Mutations in a minibinder against D,D-heptose 1,7-bisphosphate phosphatase

The target is bacterial D,D-heptose 1,7-bisphosphate phosphatase.

Target sequence: MKKQREILKTLNIDKTWTLFLDRDGVINRKIDGDYVRNWQQFEFLPKVLEALEILNNIFGKIIIVTNQRGIGRGLMTEKDLLDIHSNVLNILSDKKIKIDKIYYCPHDYEKEDCICRKPKIGMALQAKKDFPDIDFKKSIMVGDSISDIEFGNNASMISILIDESNSDIKSLYEFAILIKNKT

Starting binder sequence: QKDYSPNRILSKEEFIQFLKDVLRENGESTGKFEGLTEEQKEERIDEILKGADSLYAWYLRYQELEAEQANQ

All structures and binding effects here are computed, not measured, and may be mistaken.

1. The first design mutates the binder at p.Leu23Thr and p.Gly51Met. Leu23, in helix 1, rests on target Leu125; loop residue Gly51 grazes target Cys114 and Ile115. Predicted affinity shows a large loss relative to the starting binder. No reliable complex emerges, so contacts cannot explain it.

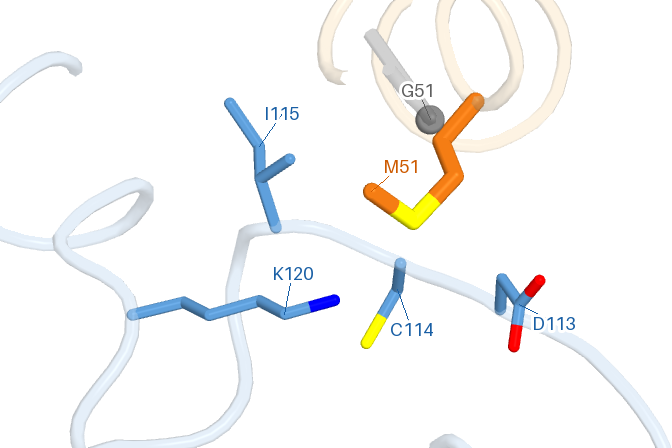
p.Gly51Met near target Cys114 and Ile115, with the old side chain gray, the new one orange and target residues blue. These views use one predicted model apiece and draw its polar contacts as dashes; a bond that most other predictions lack is treated as absent in the text.

2. Mutation p.Leu19Phe alters a helix 1 contact with target Leu125, and p.Ala52Gln a faint helix 3 contact with target Ile115. Predicted affinity falls sharply. Phe19 additionally reaches target Lys129, but binder Arg8 loses its backbone hydrogen bond there, and Gln52 finds no lasting partner. The ring may crowd this site.

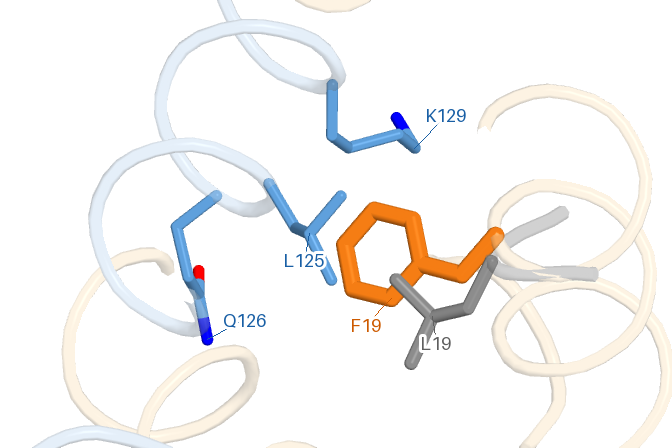
p.Leu19Phe beside target Leu125, Gln126 and Lys129.

3. Both p.Arg8Leu and p.Tyr59Trp change neighbors of target Lys129: Arg8 hydrogen-bonds to it from a loop backbone, and Tyr59 leans on it from helix 3. The binder is expected to grip far more loosely. Trp59 keeps its contact, while Leu8 loses the bond, perhaps because the loop shifts.

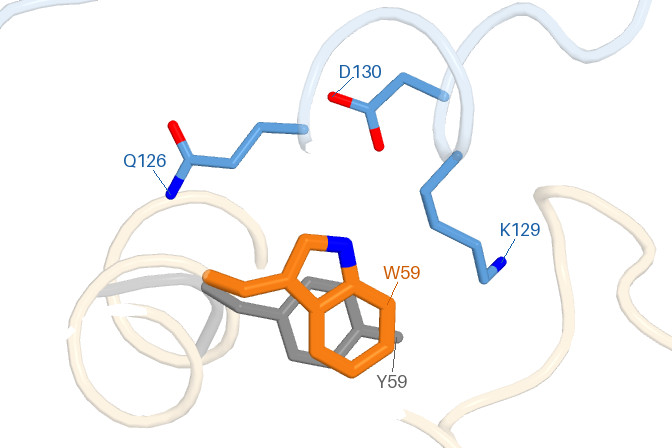
p.Tyr59Trp beside target Gln126, Lys129 and Asp130.

4. In helix 1, p.Phe18Leu removes a ring lying against target Lys128 and Lys129, and p.Thr30Ile replaces a contact with target Lys137. The modelled consequence is a large loss of binding. Without a dependable pose, the cause remains open.

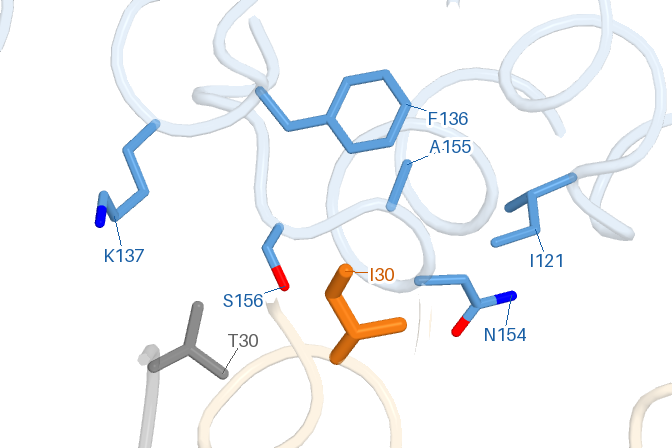
p.Thr30Ile, superimposed on the earlier design's pose, near target Phe136, Lys137 and Ser156.

5. This design pairs p.Ser54Ala with p.Tyr62Trp in helix 3. Ser54 touches target Cys114; Tyr62 lies against target Tyr103, Tyr104 and Gln126 and hydrogen-bonds to the Tyr104 backbone. The binder is predicted to grip less well. The packing survives, but Trp62 lacks the hydrogen bond, which may contribute.

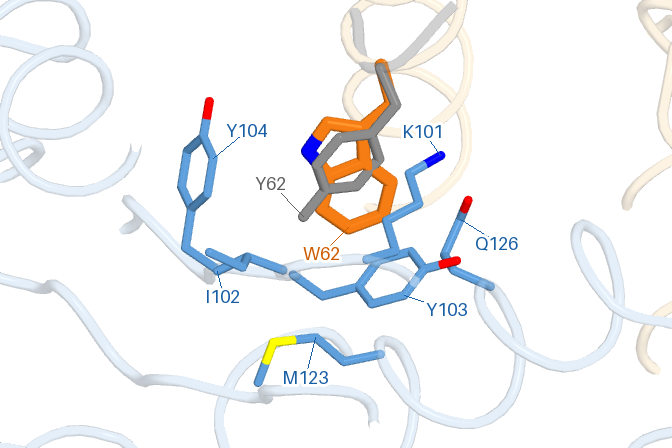
p.Tyr62Trp beside target Tyr103, Tyr104 and Gln126.

6. Mutation p.Leu19Ala shortens the side chain on target Leu125, and p.Tyr62Arg replaces the ring on target Tyr103, Tyr104 and Gln126. The binder is predicted to bind better than the starting one, and both mutations are kept. Ala19 only brushes Leu125. Arg62 retains Tyr103, hydrogen-bonds to Gln126 and forms a salt bridge with target Asp130, plausibly outweighing repulsion from target Lys101.

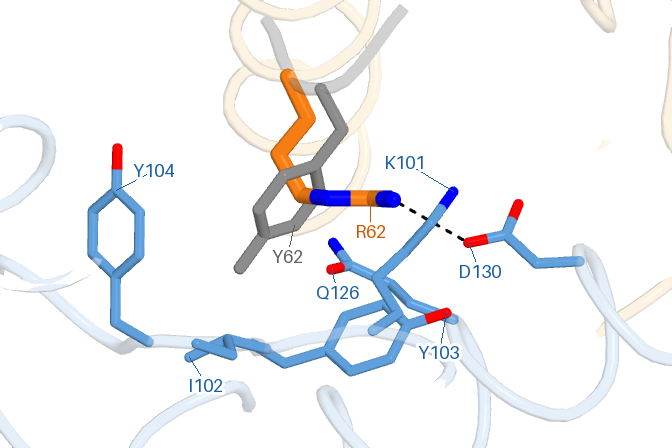
p.Tyr62Arg among target Lys101, Tyr103, Gln126 and Asp130.

7. Here p.Phe18Leu, at target Lys128 and Lys129, accompanies p.Lys32His. Loop residue Lys32 hydrogen-bonds to target Ser156 and the Asn153 backbone. Computed affinity shows a large loss against the best design so far, and no credible pose forms. Both Leu18 designs behave this way, suggesting that the ring matters, although neither isolates it.

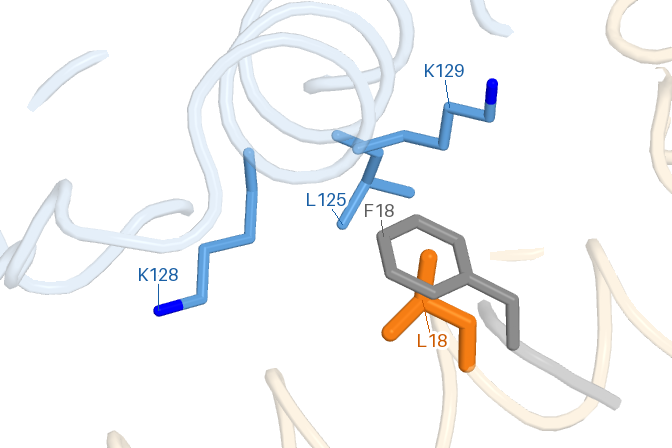
p.Phe18Leu beside target Leu125, Lys128 and Lys129.

8. Mutation p.Ser54Arg enlarges the residue on target Cys114, while p.Arg62Tyr reverts the partner of target Gln126 and Asp130. Predicted affinity goes down. Arg54 gains a salt bridge with target Glu112 and a hydrogen bond to the Asp113 backbone, and Tyr62 recovers its original contacts. These apparently fail to replace what Arg62 and Ser54 provide.

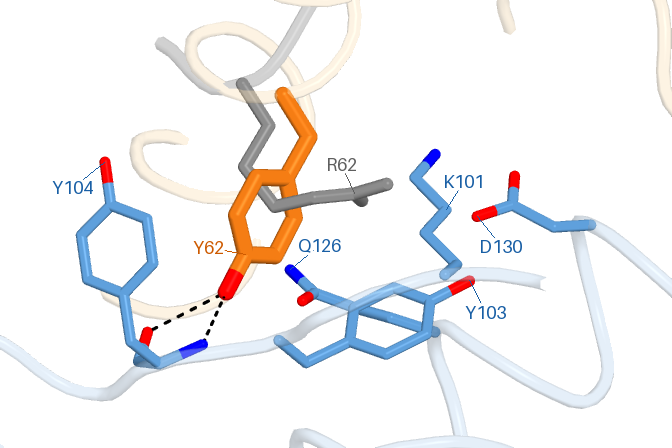
p.Arg62Tyr among target Tyr103, Tyr104, Gln126 and Asp130.

9. Lysines enter through p.Tyr4Lys, at a loop position skimming target Lys129, and p.Ser54Lys, at target Cys114. The modelled grip is much looser. Lys54 pairs with target Glu112 but leaves Cys114, and Lys4 has no stable contact. Hydrogen bonds from binder Ser5 to Lys129 and binder Arg62 to target Gln126 vanish, possibly costing more than the new pair supplies.

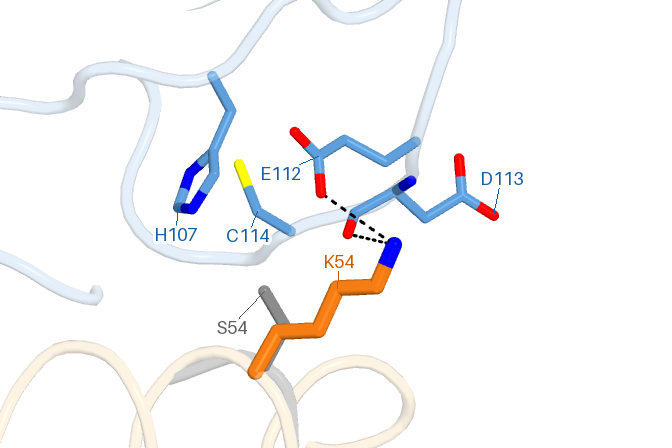
p.Ser54Lys near target Glu112 and Cys114.

10. In helix 3, p.Arg62Ala removes the side chain engaging target Tyr103, Gln126 and Asp130. The accompanying p.Glu66Lys reverses a charge that pairs with target Lys101 but lies near Asp130. The computed result is a large loss. Lys66 bridges to Asp130, Ala62 holds nothing steadily, and binder Pro6 leaves Asp130. One salt bridge seems a poor substitute for the former network.

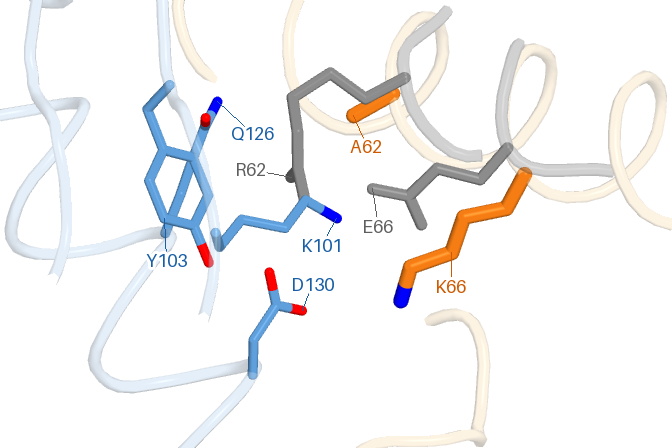
p.Arg62Ala and p.Glu66Lys near target Lys101, Gln126 and Asp130.

11. Also in helix 3, p.Leu55Asp replaces a residue against target Ile115, Cys116, Gly122 and Gln126, and p.Leu65Ile one barely reaching target Glu78, Leu82 and Tyr104. The binder is expected to grip better, and both mutations are kept. Asp55 hydrogen-bonds to the Ile115 and Cys116 backbone, Ile65 settles on Leu82, and binder Ser54 gains a hydrogen bond to target Glu112. A carboxylate suits exposed backbone amides and may anchor this target loop.

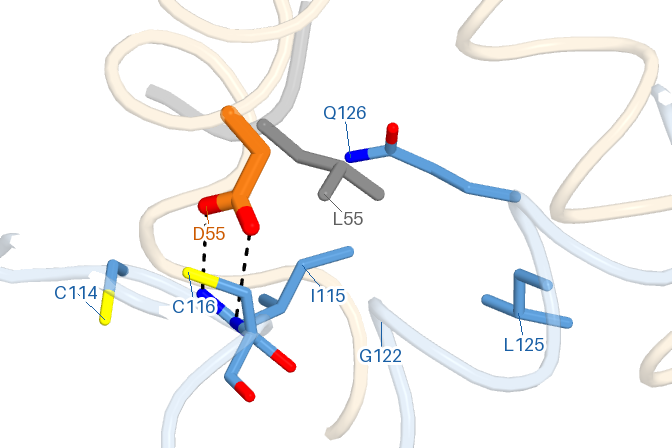
p.Leu55Asp beside target Cys114, Ile115 and Cys116.

12. Mutation p.Tyr59His changes a residue now only skimming target Gln126 and Lys129; p.Arg62Phe replaces the partner of Gln126 and target Asp130. The binder is predicted to bind much worse than the best design so far. His59 and Phe62 both touch Gln126, and Phe62 also covers target Tyr103 and Tyr104. This packing probably cannot replace the arginine's polar bonds.

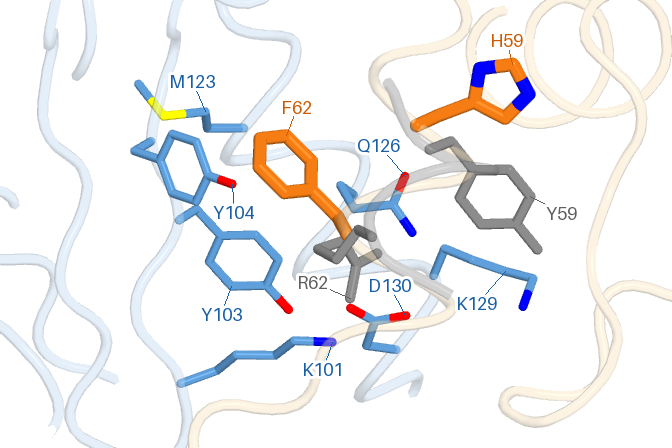
p.Arg62Phe and p.Tyr59His near target Tyr103, Tyr104, Gln126 and Lys129.

13. Mutation p.Thr30Ser trims the residue on target Lys137. In helix 3, p.Trp58Leu removes a ring spanning target Glu78, Tyr104, Pro106 and His107 and hydrogen-bonding to the Tyr104 backbone. Computed affinity shows a gain, and both mutations are kept. Leu58 retains Tyr104 and Pro106, while Ser30 grazes target Ser156. Binder Val22 gains target Phe136, and binder Leu23 gains target Ile121 and Leu125, so the smaller residues may let helix 1 seat more closely.

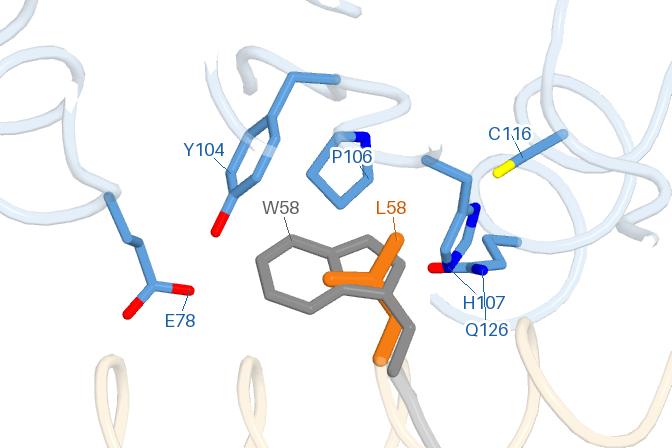
p.Trp58Leu beside target Tyr104, Pro106 and His107.

14. Mutation p.Asn26Trp replaces a helix 1 residue hydrogen-bonded to target Ser156, and p.Asp55Phe the one bonded to the target's Ile115 and Cys116 backbone. Predicted affinity drops steeply. Trp26 keeps Ser156 and adds target Asn154 and Ala155. Phe55 packs broadly but loses both hydrogen bonds. Binder Val22, Leu23 and Lys32 each lose a contact, suggesting that the added bulk displaces helix 1.

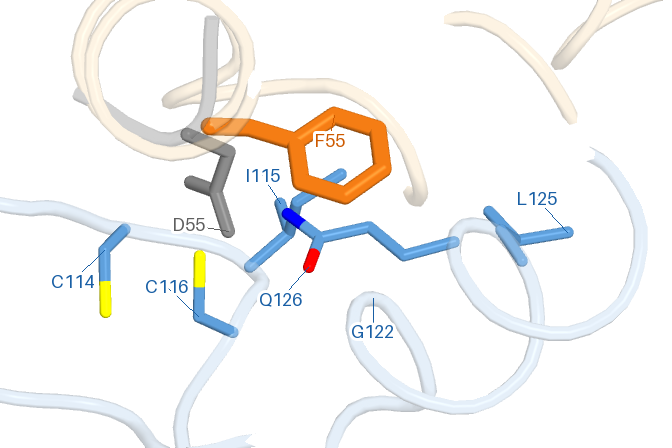
p.Asp55Phe among target Ile115, Cys116, Leu125 and Gln126.

15. This design combines p.Arg8Met, at the backbone hydrogen bond to target Lys129, with p.Arg62Glu, at the contacts with target Tyr103 and Gln126. The expected grip is looser. Met8 barely reaches Lys129, and Glu62 only brushes target Tyr104. Losing both hydrogen bonds, plus one from binder Lys32 to target Asn154, is a likely cause.

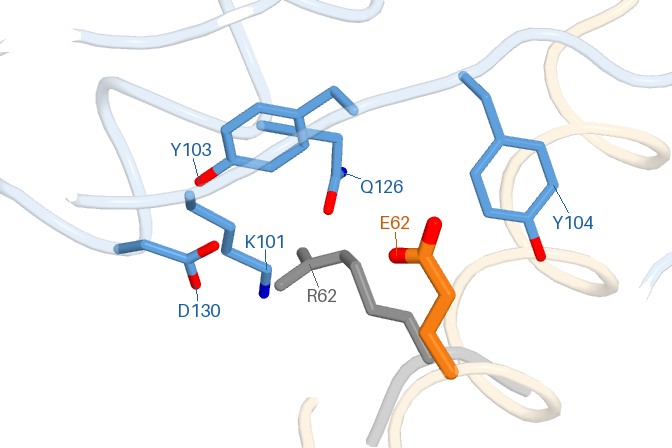
p.Arg62Glu near target Tyr103, Tyr104, Gln126 and Asp130.

16. Mutation p.Tyr4Phe alters a faint contact with target Lys129. Its partner, p.Ser54Gly, removes a side chain that now touches target His107 and Cys114 and hydrogen-bonds to Glu112 and the Asp113 backbone. The modelled effect is a loss. Phe4 behaves like tyrosine, but Gly54 makes neither bond, and binder Ser29 loses one to target Lys137. The missing serine hydroxyl is the likelier cause.

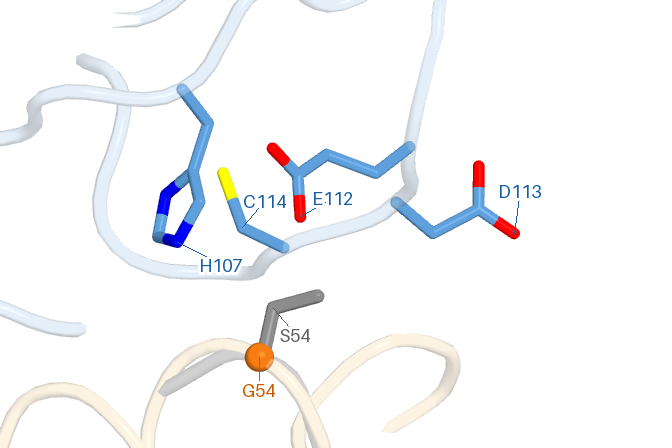
p.Ser54Gly near target His107, Glu112, Asp113 and Cys114.

17. Here p.Ser54Gly, at the same target loop, accompanies p.Pro6Ala. Loop residue Pro6 rests on target Asp130 and Pro132, and its backbone hydrogen-bonds to Lys129. The binder is predicted to grip less well. Ala6 has no persistent contact, and Gly54 merely grazes target His107 and Asp113; either change could be responsible.

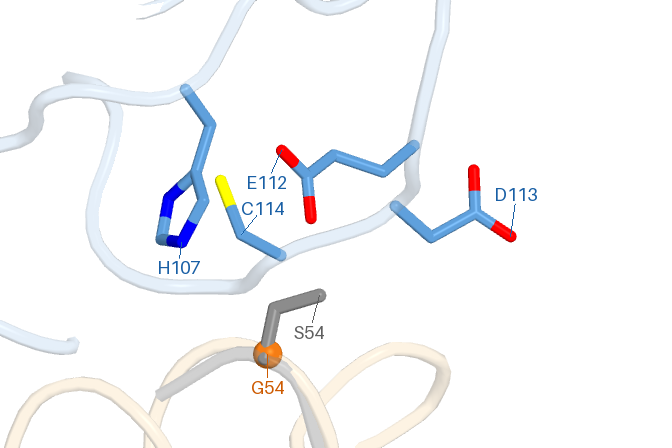
p.Ser54Gly beside target His107, Glu112, Asp113 and Cys114.

The best overall is design 13, carrying p.Leu19Ala, p.Thr30Ser, p.Leu55Asp, p.Trp58Leu, p.Tyr62Arg and p.Leu65Ile. It is predicted to bind far better than the starting binder, with a confidently modelled interface.

Final binder sequence: QKDYSPNRILSKEEFIQFAKDVLRENGESSGKFEGLTEEQKEERIDEILKGADSDYALYLRRQEIEAEQANQ

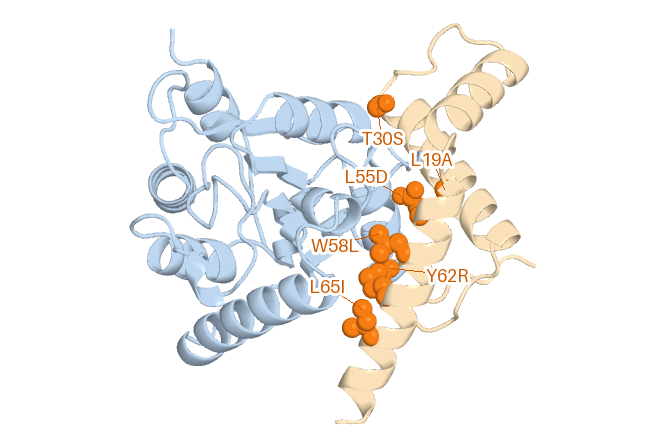
The final complex, with the target pale blue, the binder pale orange and side chains that differ from the start as orange spheres.

Because mutations come in pairs, preferences at single positions are inferences. The predictions favor a binder whose Ser5, Pro6 and Arg8 hold target Lys129 through backbone hydrogen bonds. In helix 1, they favor aromatic Phe18 on target Lys128 and Lys129, aliphatic Val22 and Leu23 around target Leu125, and small residues at 19 and 30. Polar Asn26 and Lys32 supply hydrogen bonds around target Ser156.

In helix 3, they favor short polar Ser54 and Asp55 against the target loop from Glu112 to Cys116, with aliphatic Leu58 on target Tyr104 and Pro106 and Ile65 on target Leu82. Long, basic Arg62 reaches target Tyr103 and Gln126, while Arg61 and Glu66 pair with target Glu78 and Lys101, respectively. The predictions disfavor large rings at binder positions 19, 26, 55 and 62, replacing Arg8, Phe18 or Ser54, and trading established hydrogen bonds for extra packing or a lone salt bridge.